# Mutating a minibinder against an Idiomarina PilZ domain-containing protein

Target, the PilZ domain-containing protein: MLTLKLSPNSPTELAAHVVPEFQSFTLLVNSETADITVDDRARLEFQCPDIEGQPLYLEVTVVFCFEVWELKNWLAVTVLPSQQAMIHRLRYLCRHHTSEYGKLFHQLVNDFCHSNQR

Starting binder: SKKENLEEIKKYKNQAKELVEELSKLDSSFDEILDGAEDLVEELEILEKNVEKKDNSDKSLKKLLKLIDVFVSQFQILRDKAKVMDEAKKQQ

Folding the sequences together gives this model.
């Protein structure tokens, strides 16, 4: 099972990864692994200084895979709904930072545009 | 297909421009949301120009457009919430 890492330095930085959806929690992440397809299961190792202790491990499903360059992928991963306590905790952490939602989209668009050179 | 994709990008760009217009009328406490909507307009303009100049994979671009739809919808929700909060502030 592929392990993805997300280590934001603050709730503000975490919020930039969030793709808002009604009943799910979906995050934009990067991966260097080329062998990823939509519907793949992965394990997300989440670590943030505002949450003390060991990394949290979330089971996720890949819902978007966008290959930019060789070994550079943008993924959108959705936390499995069976993990409601973790989803609630992550939403609570981001609750005052919703204005930051999706700010990493800028980087994704920039990568898309540069993937074709010119 | 390229024509269809450009029409869809233009649709999202117009929706984002409407968000900027509406948010710019609100109290300065909502300027972070306004800045986000302005960034979205800029990103869509960059994407539109890229798609006009280049032959992009239709499959990859359609995936990106689905994600753009989610972000536009997010900002529409934030705009609606900001309007409610702004009106409540004026009545205090």
């Amino acid at each position: 099972m592929l392990t993805l890492k997300l280590s934001p330095n603050s709730p503000t930085e975490l919020a930039a990864h969030v793709v808002p959806e009604f009943q799910s929690f979906t995050l934009l992440v990067n991966s260097e692994t080329a062998d990823i397809t939509v519907d793949d299961r992965a394990r997300l190792e989440f670590q943030c200084p505002d949450i003390e202790g060991q990394p949290l491990y979330l089971e996720v499903t890949v819902v978007f895979c966008f290959e930019v360059w060789e070994l550079k992928n943008w993924l959108a991963v959705t936390v499995l709904p069976s993990q409601q306590a973790m989803i609630h905790r992550l939403r609570y952490l981001c609750r005052h930072h919703t204005s930051e939602y999706g700010k990493l989209f800028h980087q994704l668009v920039n990568d898309f545009c540069h993937s074709n050179q010119r | 297909s390229k024509k269809e994709n450009l029409e869809e990008i233009k649709k999202y760009k117009n929706q984002a421009k409407e968000l900027v217009e509406e948010l710019s009328k609100l109290d300065s406490s909502f300027d972070e949301i306004l800045d986000g909507a302005e960034d979205l307009v800029e990103e869509l303009e960059i994407l539109e120009k890229n798609v006009e100049k280049k032959d992009n994979s239709d499959k990859s671009l359609k995936k990106l457009l689905k994600l753009i739809d989610v972000f536009v919808s997010q900002f529409q929700i934030l705009r609606d919430k900001a309007k409610v909060m702004d009106e409540a502030k004026k009545q205090q």

Every structure and binding change here was predicted by a computational model, and none was measured.

## Asn56→Phe and Gln74→His

Once Asn56→Phe and Gln74→His were in the binder, predicted affinity rose. In a loop, Phe56 kept asparagine's contact with target Phe112 and added Cys113. On helix 3, His74 kept target Pro20, reached Tyr101 and hydrogen-bonded to the Thr98 backbone. Either ring may have helped, although binder Asn50 lost a hydrogen bond. This variant became the incumbent, our best so far.

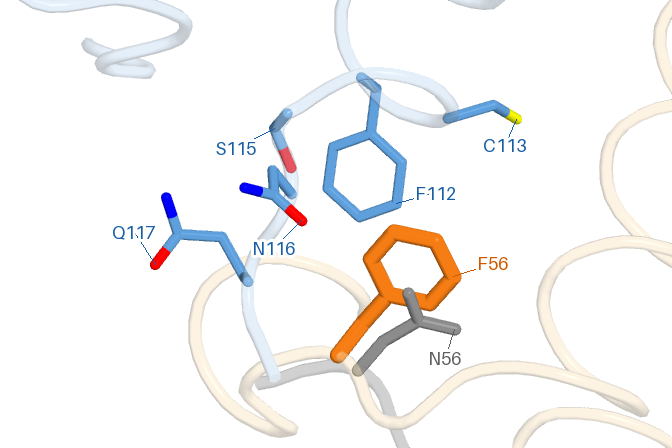
Asn56→Phe near target Phe112 and Cys113, with the old side chain gray, the new one orange and target residues blue. Throughout, dashed lines are the polar contacts of just the one model drawn; only those that persist from model to model count as bonds in the text.

## Leu47→Phe and Val70→Gly

Leu47→Phe with Val70→Gly sharply weakened predicted binding, leaving no reliable placement. Leu47, on helix 2, had rested against target Phe112, and Val70, on helix 3, against Pro20. Perhaps the ring was too bulky, or glycine gave up contact and loosened the helix. The incumbent stayed.

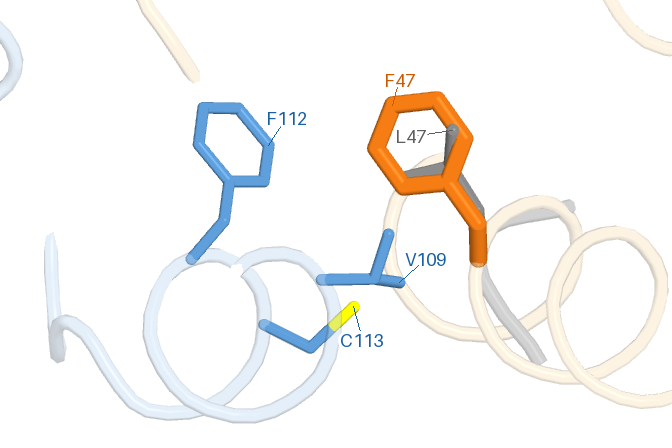
Leu47→Phe, overlaid on the earlier pose, near target Val109, Phe112 and Cys113.

## Leu47→Tyr and Phe71→Val

Here was the story with Leu47→Tyr and Phe71→Val: much poorer predicted binding. No trustworthy pose emerged. Binder Phe71 had covered target Val19, Pro20, Gly102 and Phe105, a patch that valine may be too short to span, though Tyr47 could share the blame.

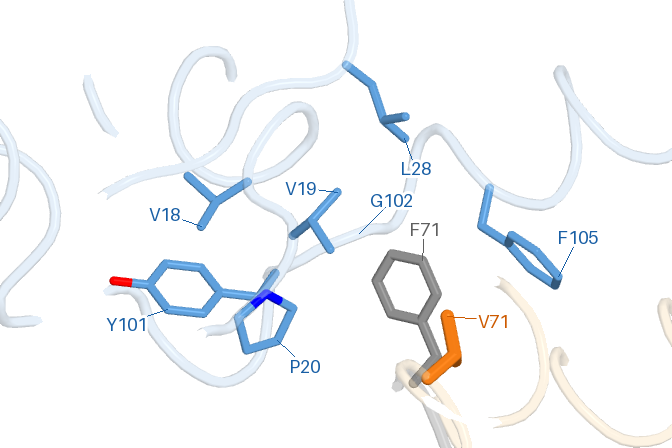
Phe71→Val, overlaid on the earlier pose, near target Val19, Pro20, Gly102 and Phe105.

## Glu32→Pro and Leu61→Phe

As for Glu32→Pro with Leu61→Phe, predicted affinity fell steeply. The pose became uncertain. Glu32, on helix 2, had hydrogen-bonded to target Ser99, and Leu61, on helix 3, had met Phe112. Proline cannot supply that side-chain bond, and the larger ring may have crowded its neighbors.

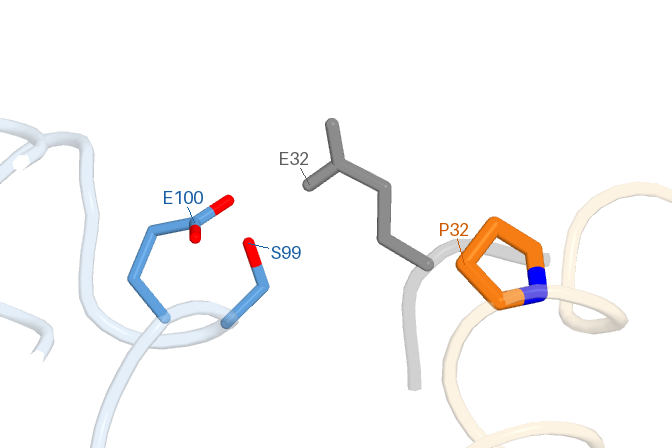
Glu32→Pro near target Ser99 and Glu100.

## Ser60→Asp

With Ser60→Asp in place, predicted affinity was far lower. Ser60, on helix 3, had touched target Phe66. A charge beside that ring might have been costly in this setting, but without a dependable pose the cause stayed unclear.

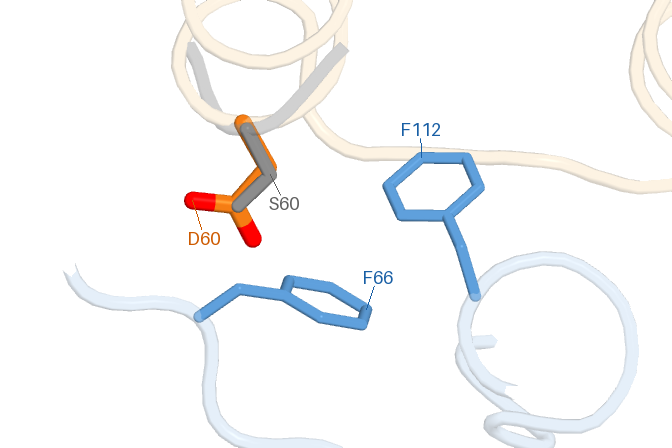
Ser60→Asp, overlaid on the earlier pose, near target Phe66 and Phe112.

## Leu40→Thr and Leu78→Phe

Leu40→Thr and Leu78→Phe greatly reduced predicted binding. Binder Leu40 had leaned on target Phe105, while Leu78 only grazed Thr98 and Ser99. Smaller, polar threonine may have weakened a hydrophobic contact, but no convincing complex was available to check.

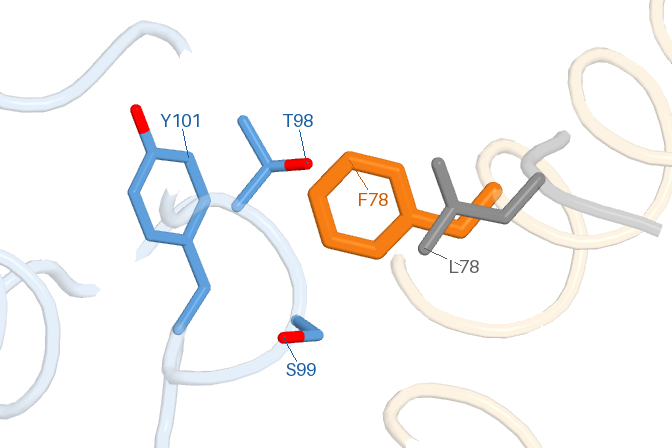
Leu78→Phe near target Thr98, Ser99 and Tyr101.

## Ile46→Gln and Leu47→Ile

The variant with Ile46→Gln and Leu47→Ile was expected to bind much worse, and its placement was unresolved. Binder Ile46 had only brushed target Cys113. Isoleucine is as hydrophobic as leucine, so if position 47 was responsible, shape probably mattered beside target Phe112.

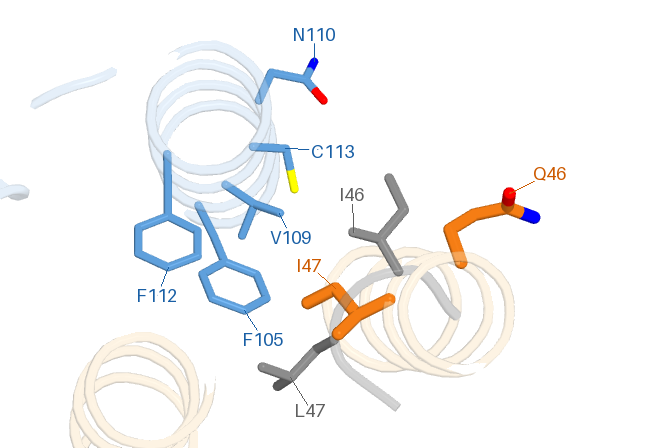
Ile46→Gln and Leu47→Ile near target Val109, Phe112 and Cys113.

## Ile46→Ser and Phe71→Val

For Ile46→Ser with Phe71→Val, predicted affinity dropped heavily, again without a reliable pose. Since binder Ile46 made so little contact, suspicion fell on shortening Phe71 opposite target Pro20 and Phe105, though valine was not tested alone.

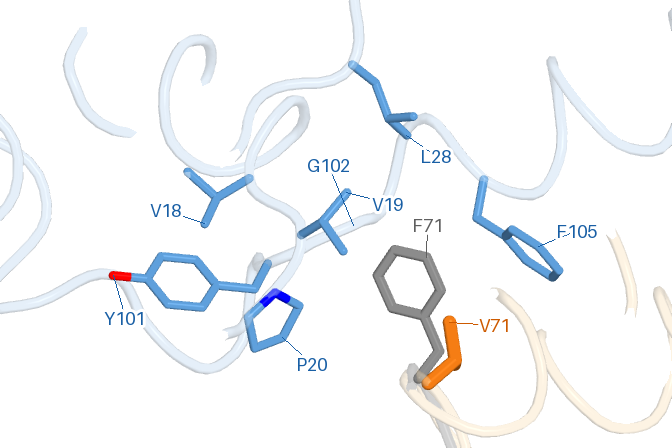
Phe71→Val, overlaid on the earlier pose, near target Val19, Pro20 and Phe105.

## Lys63→Ile and Leu67→Phe

Once Lys63→Ile and Leu67→Phe went in, predicted affinity plunged. On helix 3, Lys63 had skimmed target Phe64, and Leu67 had lightly touched Val19, Leu28, Phe105 and Leu108. Those faint contacts did not explain the loss of a credible pose.

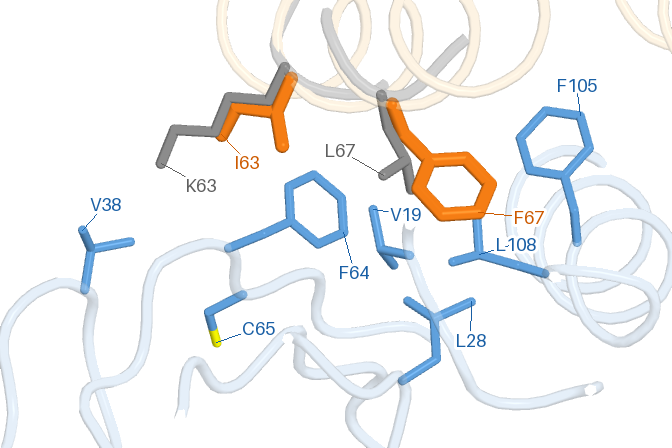
Lys63→Ile and Leu67→Phe, overlaid on the earlier pose, near target Val19, Phe64 and Phe105.

## Leu40→Lys and Leu47→Lys

Leu40→Lys and Leu47→Lys severely weakened predicted binding, and the model could not settle on a placement. The binder's leucines had faced target Phe105 and Phe112, respectively. Lysine plausibly suited these greasy surfaces poorly, since burying a charge is costly.

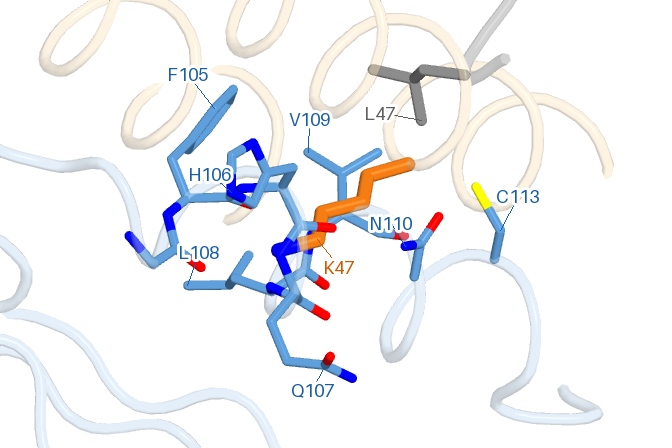
Leu47→Lys, overlaid on the earlier pose, near target Val109, Asn110 and Cys113.

## Glu32→Val

The verdict on Glu32→Val was far weaker predicted binding, with an uncertain pose. This lone mutation suggested that binder Glu32, perhaps through its hydrogen bond to target Ser99, was worth keeping despite the like charge of target Glu100 nearby.

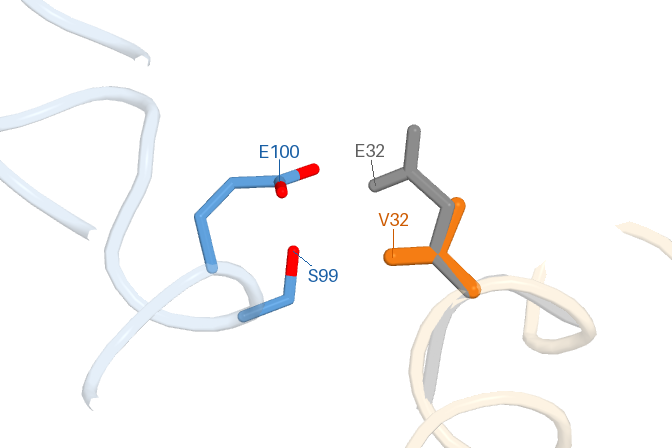
Glu32→Val, overlaid on the earlier pose, near target Ser99 and Glu100.

## Glu32→Ser and Leu78→Phe

Turning to Glu32→Ser with Leu78→Phe, predicted affinity was much lower, and no dependable complex formed. Serine can hydrogen-bond but may lack the reach to target Ser99. Binder Phe78, near target Thr98, remained another suspect. The first variant was still our incumbent.

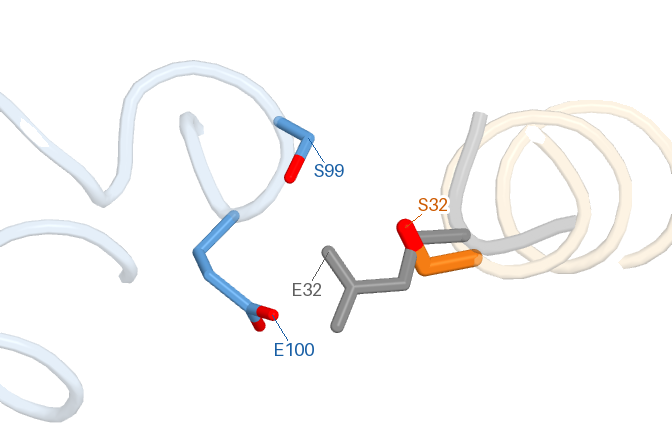
Glu32→Ser, overlaid on the earlier pose, near target Ser99 and Glu100.

## Glu43→Ala

With Glu43→Ala in the sequence, predicted affinity was higher. On helix 2, glutamate had touched target Phe105 and His106; alanine touched His106 and Val109, and binder Ser60 gained Phe112. A small, uncharged side chain probably sat more comfortably against this largely hydrophobic helix face. This became the incumbent.

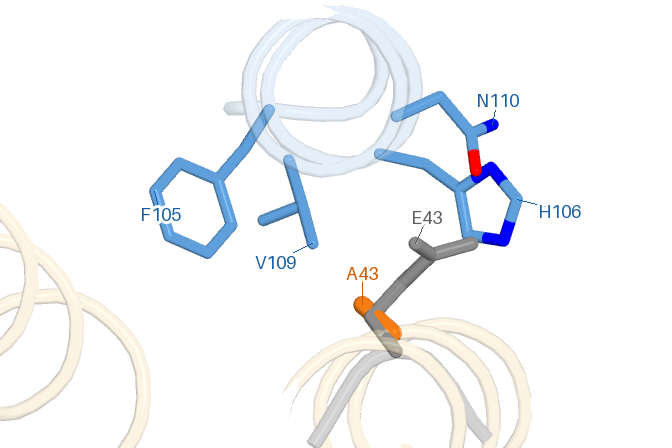
Glu43→Ala near target Phe105, His106 and Val109.

## Asn50→Tyr and Ser60→Asp

Asn50→Tyr with Ser60→Asp strengthened predicted binding. On helix 2, Tyr50 kept the contact with target Cys113 and reached His114, adding a hydrogen bond there. Asp60, like serine, touched target Phe112, while binder Leu67 traded Val19 for Phe64.

Remember that Ser60→Asp had fared badly earlier. Now it had Ala43 and Tyr50 for company, so its effect seemed to depend on context, or was outweighed. Both mutations were carried forward.

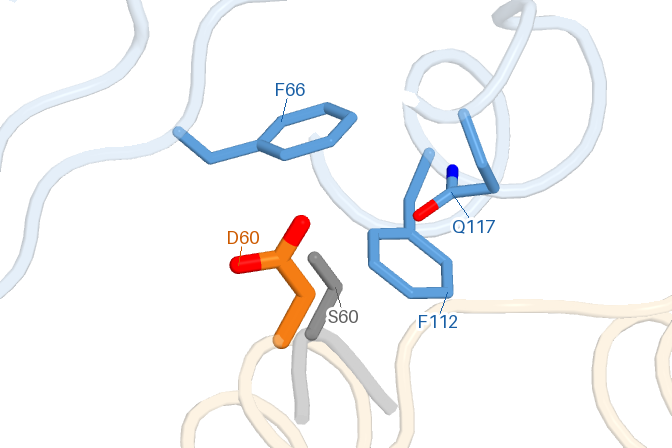
Ser60→Asp near target Phe66, Phe112 and Gln117.

## Phe56→Leu and Lys63→Arg

Here was the result for Phe56→Leu and Lys63→Arg: much worse predicted binding. Arg63 kept target Phe64 and gained a hydrogen bond to the Cys65 backbone and a salt bridge with Glu67. But Leu56, still on target Phe112, swapped Cys113 for Asn116. Binder Tyr50 lost His114, and binder Lys54 lost its bond to the Cys113 backbone. Those losses apparently outweighed the gains, and the incumbent stood.

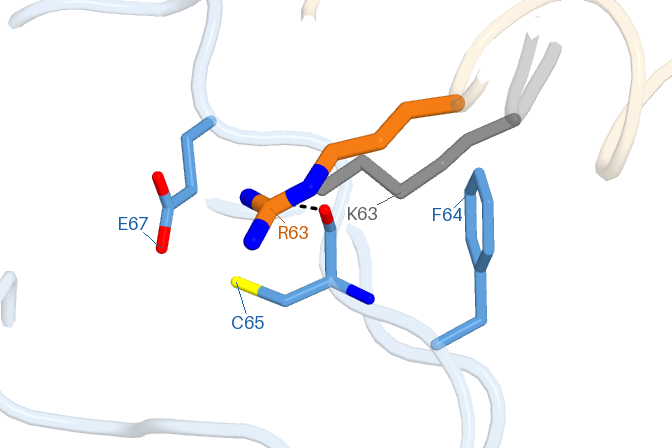
Lys63→Arg near target Phe64, Cys65 and Glu67.

## Val70→Ile and Phe71→Met

As for Val70→Ile with Phe71→Met, predicted affinity improved. Met71 kept target Pro20, Gly102 and Phe105 but released Val19, which the larger Ile70 picked up alongside Pro20. Unlike valine, flexible methionine seemed long enough for this patch. Binder Ala43 lost target His106, while binder Asp60 left Phe112 and joined binder Lys59 at target Glu67, bonding to its backbone. The pair entered the incumbent.

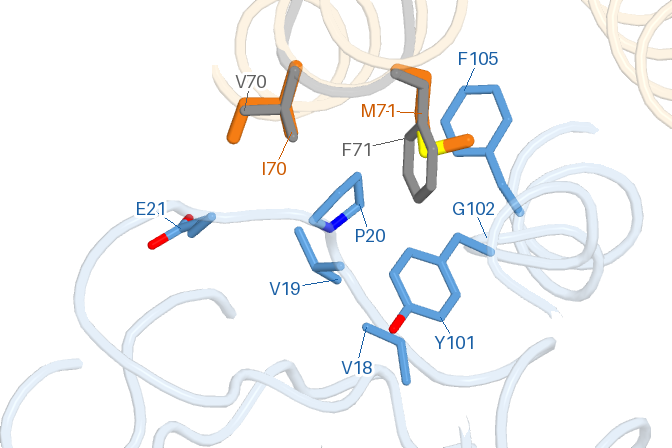
Val70→Ile and Phe71→Met near target Val19, Pro20, Gly102 and Phe105.

## Asp60→Gly and His74→Gln

Once Asp60→Gly and His74→Gln were introduced, predicted affinity was far lower. Asp60 had touched target Phe66 and Glu67 and hydrogen-bonded to the Glu67 and Val68 backbone; glycine merely grazed Phe112. Gln74 touched target Pro20 and Glu21, giving up histidine's Tyr101 contact and Thr98 backbone bond. Either loss could have mattered, and the incumbent stayed.

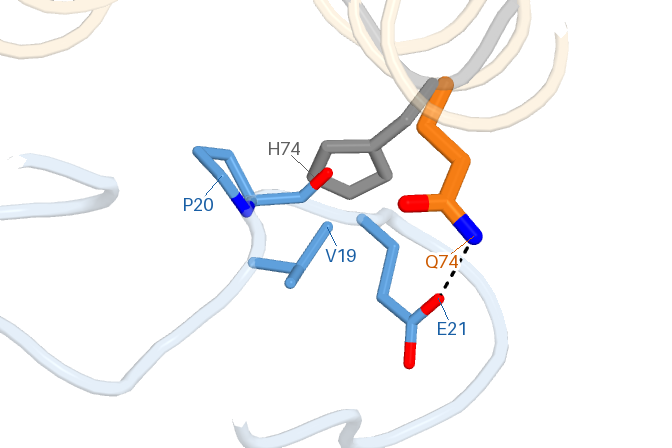
His74→Gln, with the old binder overlaid on the new pose, near target Val19, Pro20 and Glu21.

## What this target wants

The best design carried Glu43→Ala, Asn50→Tyr, Asn56→Phe, Ser60→Asp, Val70→Ile, Phe71→Met and Gln74→His. Its interface was confidently modelled, and its predicted binding far exceeded the starting binder's.

Final binder: SKKENLEEIKKYKNQAKELVEELSKLDSSFDEILDGAEDLVEALEILEKYVEKKDFSDKDLKKLLKLIDIMVSHFQILRDKAKVMDEAKKQQ

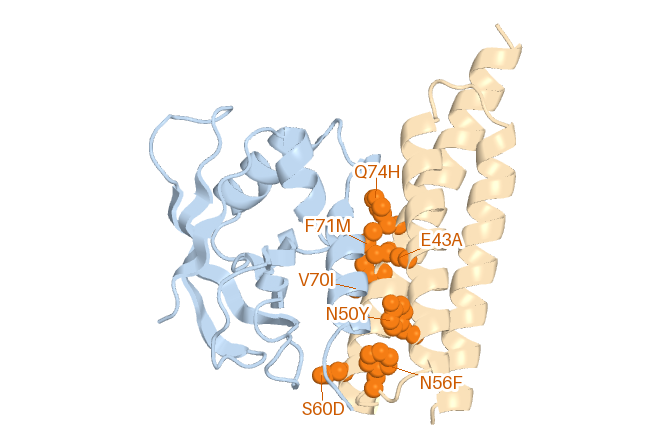
The final complex, with the target pale blue, the binder pale orange and the mutated side chains as orange spheres.

So what did the predictions favor? At the center, they favored hydrophobic binder residues: Leu47, Phe56, Leu61 and Leu64 around target Phe112, and Leu67, Ile68, Ile70 and Met71 across target Val19, Pro20 and Phe105. Small Ala43 suited the spot opposite target Val109.

Around that core, they favored hydrogen bonds from binder to target: Glu32 to Ser99, Tyr50 to His114, and Lys54, His74 and, in the later designs, Asp60 to the backbone. Binder Lys59 and Lys63 offered positive charges to target Glu67.

They argued against replacing binder Glu32 or Leu47, putting polar residues at 40, shrinking 71 to valine, or using glycine at 60 or 70. Apart from Glu32, those warnings rested on paired mutations, so they remain tentative.